The target was a stress-response A/B barrel domain-containing protein from Microbotryomycetes, possibly a single domain of it. Its site was a mostly helical surface where nonpolar side chains lay among charged and polar ones.

Target sequence: MGLITHIVSFTYAPTVSSSEKHLIASSFLALKERCALPKDFYANTQAEAESDEARVEGETLDGGRYIVECSGGCNNSPEGFSRGFEHTFILTFRNKQERDYYLDRDPAHQAFKEMLGGKLADDGKSKLIGVWVFDFEAGVFE

Starting minibinder, 66 residues: GNYPKYTEAEAKAILEFMIGFTVEFYAELKRQGASEEELRAAAEEFREIIQRFKDRYEEVKRGELQ

In silico complex, binder last:
């Protein structure tokens, strides 16, 4: 039942201009509008256990937007504890299954990651030199 | 590699989103007053990125990256 919070912070490579940082951030925030579940997202696991003609009446398993909240900003903390991270983004998902789809399968998210140069690599071609990620289920501390 | 297995439909969707991102990036750079040199460099980078995704989509269609 608990919402999943996904927190991502970026440190940009020295070659990334302020204009490009803003574009990357705007593209990240746009994922809320662009990320969508595939048609039959929940029914596919159930349909694989049953015949393709068996379908639960009354369920709406259409593709659709699934990111509950997506916000972000540039660090403005004066305390000196931000460890060089420049931008932070916070996403809220309804459950672990939709969060995992976002991470592993969502084509809009995959395309966004590839615009950044793929995963953080030591070959110097990524737009990021640091990525920090922290996920938690609301209210769960163990 | 570590490329996730995608269906042909998913691989096509990735390519389409990638094209959309590059178009929006270029348009915004122009709106913000990027120089001709900056715009040319961005176009070259975006062309290379799109070509990589076209190649990946074709490989999925052939069953080479299942």
């Amino acid at each position: 039942m608990g919402l999943i919070t996904h927190i991502v912070s970026f440190t940009y490579a020295p070659t990334v201009s302020s204009s490009e940082k803003h574009l990357i951030a705007s593209s990240f925030l746009a994922l809320k509008e662009r990320c969508a579940l595939p048609k039959d997202f929940y029914a596919n696991t159930q349909a694989e256990a049953e015949s393709d003609e068996a379908r639960v009446e009354g369920e709406t398993l259409d593709g659709g937007r699934y990111i509950v909240e997506c916000s972000g900003g540039c660090n403005n903390s004066p305390e000196g504890f931000s460890r060089g991270f420049e931008h932070t983004f916070i996403l809220t998902f309804r459950n672990k299954q939709e969060r995992d789809y976002y991470l592993d399968r969502d084509p809009a998210h995959q395309a966004f990651k590839e615009m950044l140069g793929g995963k953080l690599a030591d070959d110097g071609k990524s737009k990021l030199i640091g990525v920090w990620v922290f996920d938690f289920e609301a209210g769960v501390f163990e | 590699g570590n490329y996730p297995k995608y269906t042909e439909a998913e691989a096509k969707a990735i390519l389409e989103f990638m094209i959309g991102f590059t178009v929006e990036f270029y348009a915004e750079l122009k709106r913000q007053g990027a120089s001709e040199e900056e715009l040319r460099a961005a176009a070259e980078e975006f062309r290379e990125i799109i070509q990589r995704f076209k190649d990946r989509y074709e490989e999925v269609k052939r069953g080479e990256l299942q």

All structures and effects on binding described here came from computation, with no experiment behind them. Each round altered the parent sequence, the best design up to that point. Residues belong to the binder unless marked as the target's.

In the first round, Phe25Asn in helix 1 was predicted to bind worse. The ring had rested against target Leu23, Ile24, Ser27 and Met115. The variant could not be placed reliably, so lost nonpolar packing was only a plausible cause.

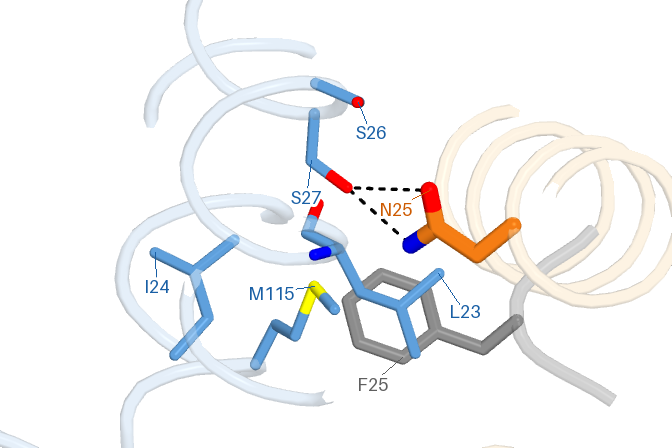
Phe25Asn near target Leu23, Ile24, Ser27 and Met115, with the old side chain gray, the new one orange and target residues blue. These views use one predicted model apiece and draw its polar contacts as dashes; the text counts only contacts that most of the models share.

Asn2Gly, in the N-terminal loop, left predicted binding about the same. Asparagine had only grazed target Lys119, and glycine made no lasting contact, so there was apparently little to lose.

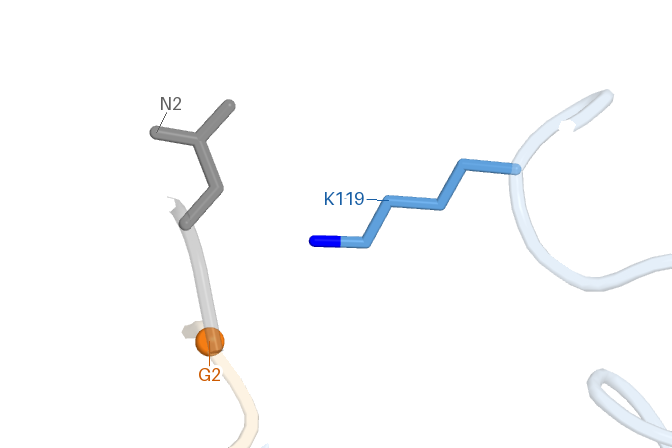
Asn2Gly near target Lys119, with the old binder overlaid on the new pose.

Phe25Val scored below the parent sequence. Valine is nonpolar but short and less suited to a helix, and it may have failed to span target Leu23 and Met115, although its binding arrangement remained uncertain.

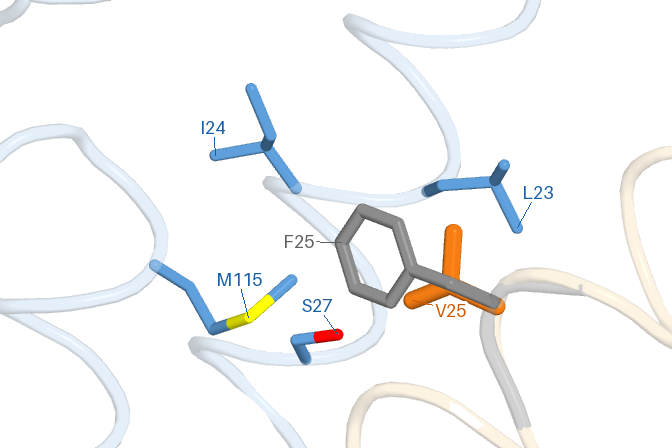
Phe25Val overlaid on the earlier pose, beside target Leu23, Ile24, Ser27 and Met115.

The predicted effect of Phe21Glu, in helix 1, was negative. Phenylalanine had nestled among target Ser27, Arg34, Ala111, Phe112 and Met115. No dependable pose emerged, but burying a carboxylate in this largely nonpolar patch would probably be costly.

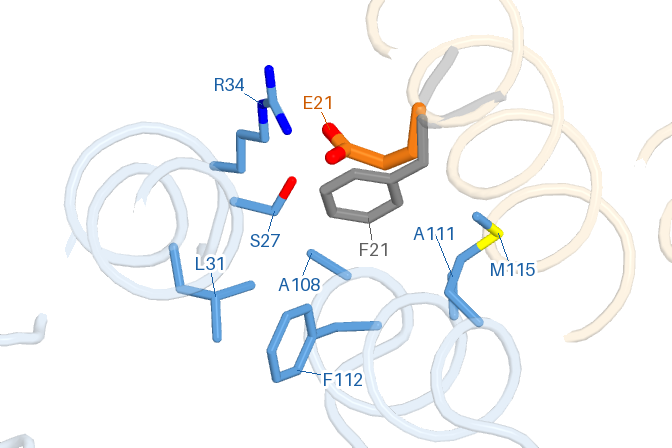
Phe21Glu overlaid on the earlier pose, among target Ser27, Arg34, Ala111, Phe112 and Met115.

Phe46Tyr, in helix 2, was predicted to bind far better and entered the parent sequence. Both rings leaned on target Met115. Elsewhere, Arg52 gained a salt bridge to target Glu114, while Tyr6 lost its hydrogen bond to target Gln110. The added hydroxyl had no evident partner, leaving the size of the gain unexplained.

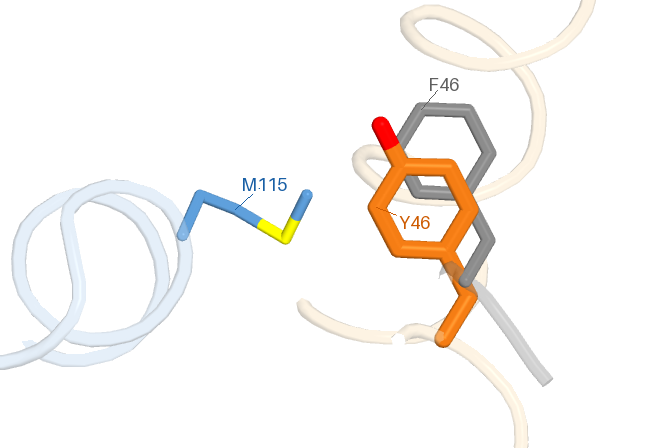
Phe46Tyr beside target Met115.

With Tyr46 in place, Phe25Asn gave weaker predicted binding. Asparagine hydrogen-bonded to target Ser27 but gave up the ring's broad packing. The salt bridges from Glu24 to target Arg34 and from Arg52 to target Glu114 also disappeared, and Glu45 approached the like-charged target Glu20. Together these costs probably outweighed the new bond.

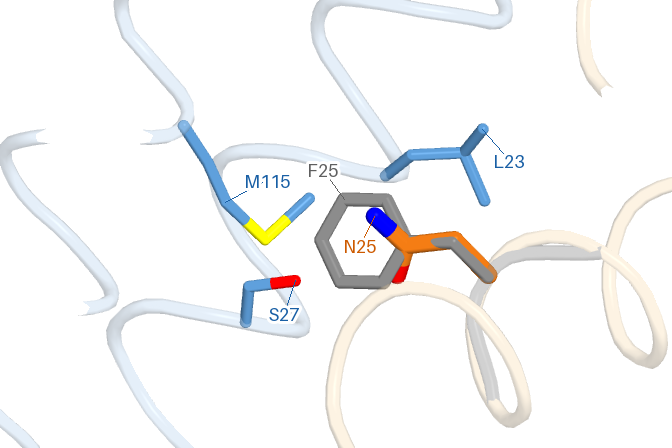
Phe25Asn near target Leu23, Ser27 and Met115, with the old binder overlaid on the new pose.

Phe53Gly, in helix 2, was predicted to stabilize the complex and was kept. The ring's contact with target Glu114 vanished, as did that of Met18 with target Met115. However, Tyr6 regained its hydrogen bond to target Gln110, and Ile14 settled against target Gln110 and Ala111. Removing bulk may have let helix 1 seat better in this sequence.

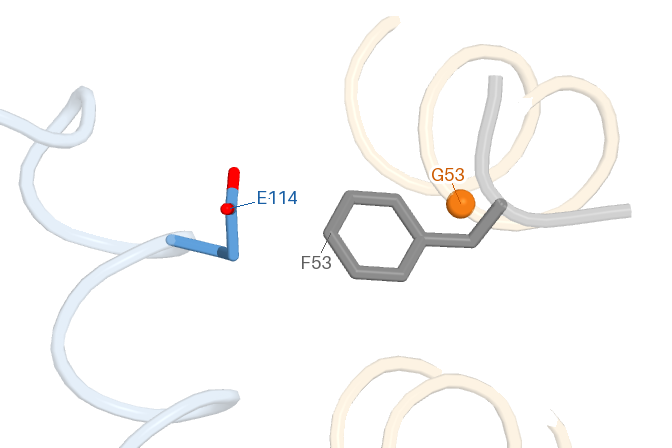
Phe53Gly beside target Glu114.

Glu10Gln, early in helix 1, scored below the parent sequence. A salt bridge with target Arg105 became a hydrogen bond. Because the two side chains are similar in size, the result suggested that the negative charge itself mattered.

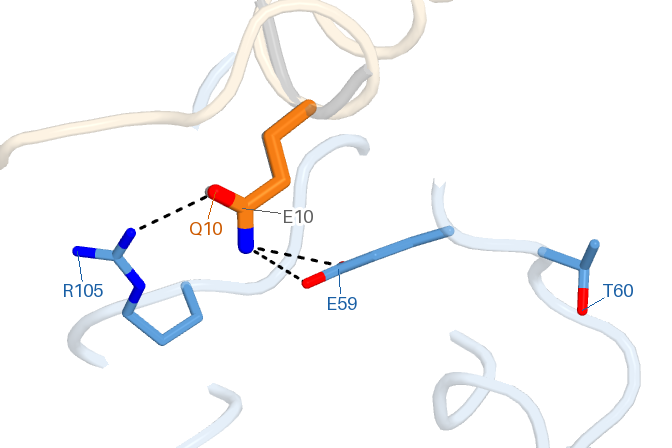
Glu10Gln near target Glu59, Thr60 and Arg105.

Predicted binding was weaker with Phe17Val in helix 1. The ring had covered target Pro107 and Ala108, whereas valine touched target Ala108 and Ala111, and Phe21 lost contact with target Ser27. Aromatic rings pack well against proline, and a new contact between Tyr6 and target Arg105 apparently did not compensate.

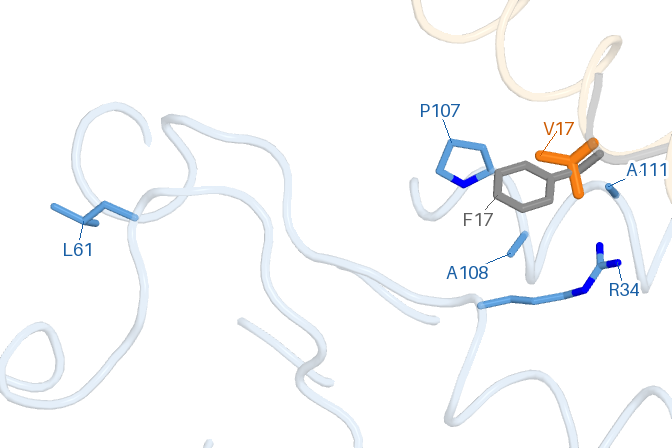
Phe17Val near target Pro107, Ala108 and Ala111.

The loop substitution Thr7Ser scored about level with the parent sequence and was not retained. Threonine had merely brushed target Arg105, and serine held no persistent contact. Tyr6 stopped packing against target Gln110, at no evident cost.

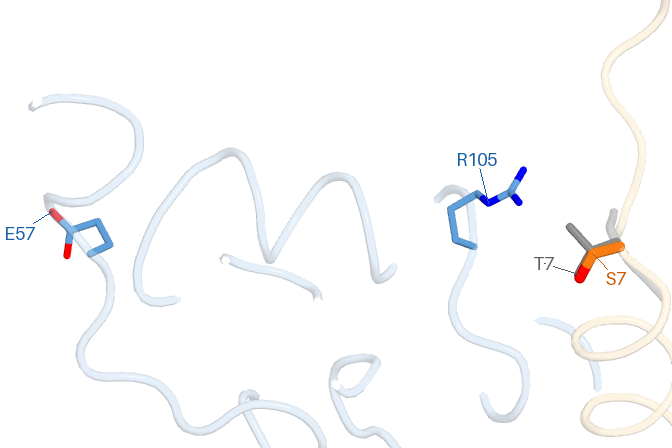
Thr7Ser near target Glu57 and Arg105.

Phe25Leu was predicted to destabilize the complex. Leucine still reached target Leu23 and Met115 but not target Ser27, while Thr22 and Tyr46 both lost contact with that methionine. Keeping the position nonpolar seemed insufficient to preserve the surrounding fit.

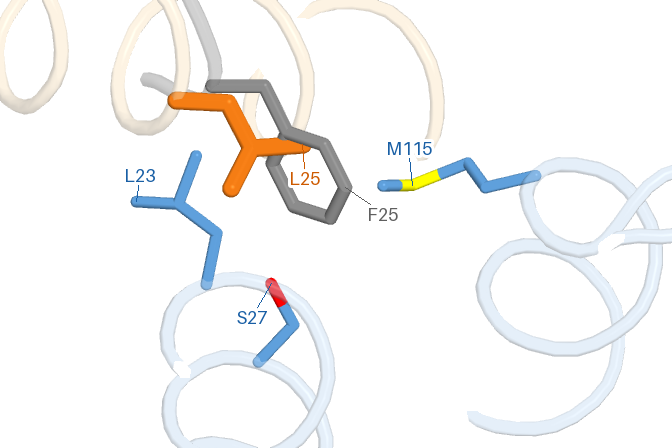
Phe25Leu beside target Leu23, Ser27 and Met115.

Glu10Val was predicted to bind far worse. The salt bridge to target Arg105 was lost with nothing in its place. The ranking at this position followed the expected chemistry toward arginine: a carboxylate first, then a neutral hydrogen-bonding amide, then a nonpolar group.

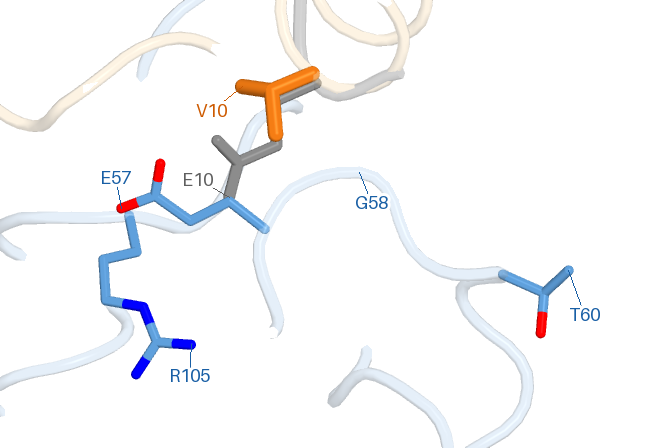
Glu10Val near target Glu57, Thr60 and Arg105.

For Ile49Glu, in helix 2, the predicted effect was negative. Either side chain touched target Met115, but Phe21 came away from target Arg34, Ala111 and Phe112. Gains elsewhere, including a hydrogen bond from Tyr46 to target Glu20, did not make up the difference. A charge beside the methionine may have unsettled the nonpolar center of the interface.

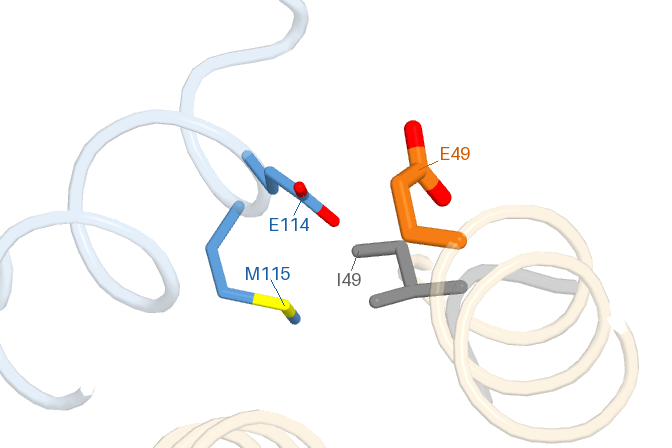
Ile49Glu beside target Glu114 and Met115.

Gln32Met, late in helix 1, scored above the parent sequence and was carried forward. Glutamine's hydrogen bond to target Ser19 gave way to packing against target Ser19 and Leu23. A flexible nonpolar chain covering the leucine probably offered more than a polar bond competing with water.

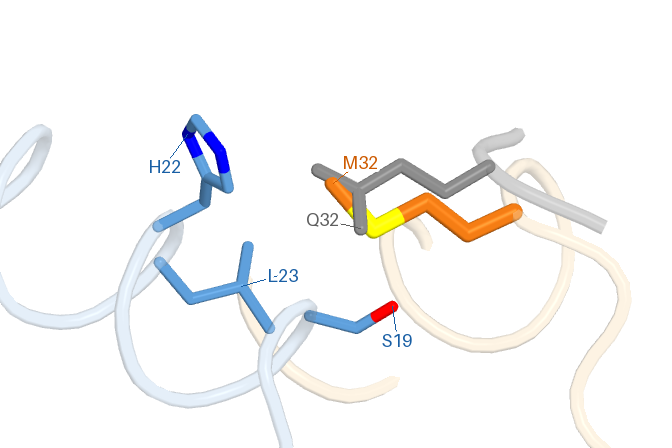
Gln32Met near target Ser19, His22 and Leu23.

Gly53Leu made predicted binding much weaker. Leucine restored contact with target Glu114, and Met18 returned to target Met115, but Ile49 lost its hold on that methionine. Bulk may have shifted helix 2 in this background, though the contacts did not account for so large a drop.

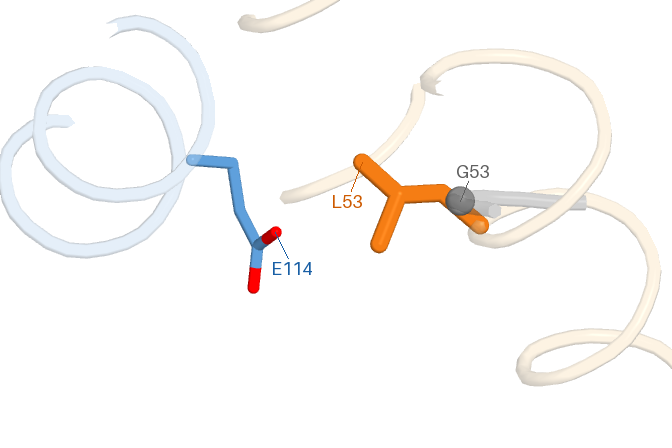
Gly53Leu beside target Glu114.

On the parent sequence carrying Tyr46, Gly53 and Met32, Phe25Asn was predicted to bind better and was adopted. Asparagine gave up target Ile24 and Met115, but stayed against target Leu23 and hydrogen-bonded to target Ser27. Target His22 gained a hydrogen bond from Glu28 and packing from Met32, while target Arg34 exchanged its salt bridge with Glu24 for contact with Phe17.

The same substitution had scored below two earlier parents, so its value depended on the surrounding sequence. The smaller residue may have let Glu28 and Met32 approach the target helix. Gly53 and Met32 had both arrived since the previous attempt, however, so neither could be credited alone.

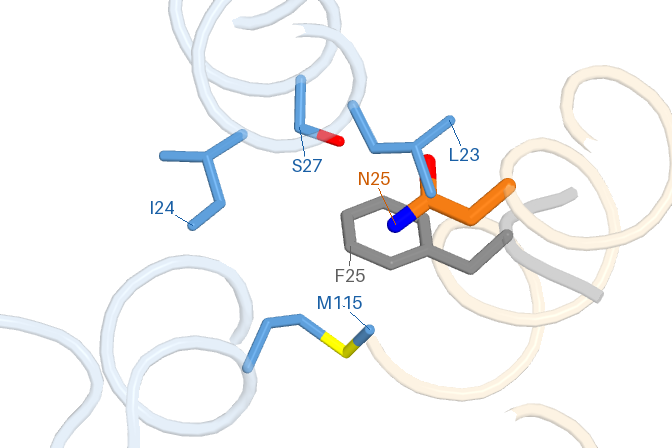
Phe25Asn beside target Leu23, Ile24, Ser27 and Met115.

With Asn25 present, Gly53Leu had a roughly neutral predicted effect, and glycine stayed. Leucine again met target Glu114, Met18 regained target Met115, and Glu24 recovered its salt bridge to target Arg34. Against this, Tyr6 lost target Gln110 and Phe21 lost target Met115. These shifts may have balanced out, and the earlier penalty for leucine evidently depended on the residue at position 25.

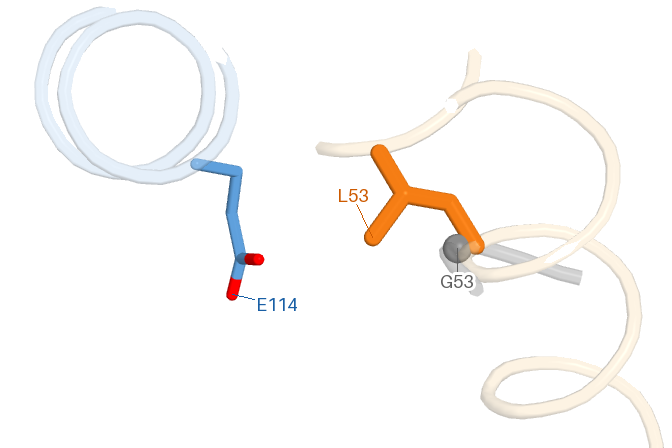
Gly53Leu next to target Glu114.

Glu59Ala, in helix 2, left predicted binding essentially unchanged and was not kept. Neither side chain engaged the target consistently.

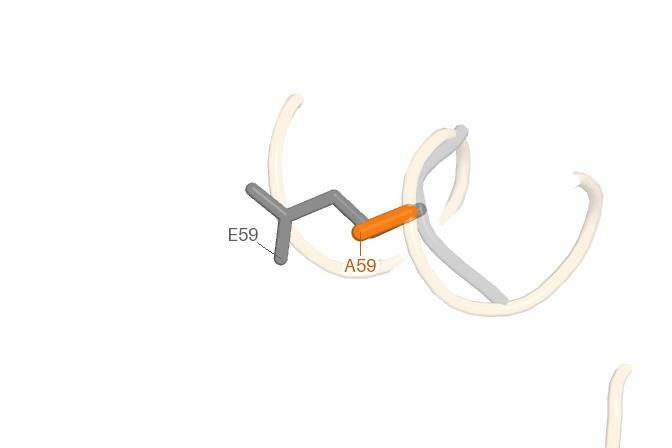
Glu59Ala, with no target residue near enough to draw.

The best design overall was Phe25Asn/Gln32Met/Phe46Tyr/Phe53Gly. It scored far above the starting sequence, and its interface was modelled with confidence.

Final sequence: GNYPKYTEAEAKAILEFMIGFTVENYAELKRMGASEEELRAAAEEYREIIQRGKDRYEEVKRGELQ

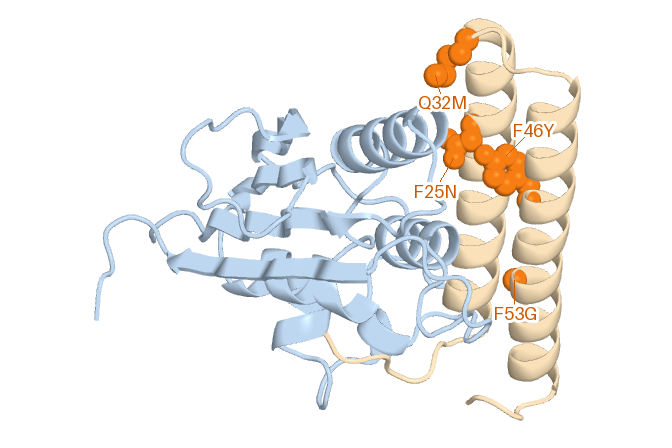
The whole final complex, with the target pale blue, the binder pale orange and side chains that differ from the start as orange spheres.

The predictions favored a binder with a nonpolar helical face laid across target Pro107, Ala108, Ala111, Phe112 and Met115. Phe17 and Phe21 carried that face, supported by Ile14 and Met18, which were never varied. From helix 2, target Met115 was best met by nonpolar Ile49 and by tyrosine rather than phenylalanine at position 46. At the margins, the predictions favored a negative charge at position 10 for target Arg105 and a flexible nonpolar methionine at position 32 near target Ser19, His22 and Leu23.

Positions 25 and 53 had to be judged in context. Phenylalanine at 25 outranked asparagine, valine and leucine in earlier backgrounds, but with Gly53 and Met32 present the predictions preferred asparagine, hydrogen-bonded to target Ser27. Glycine was the safest choice at 53, where a larger residue at best matched it. The changes to avoid were removing the charge at 10, shrinking the ring at 17 to valine, and placing a carboxylate at 21 or 49. The substitutions tried at peripheral positions 2, 7 and 59 made little predicted difference.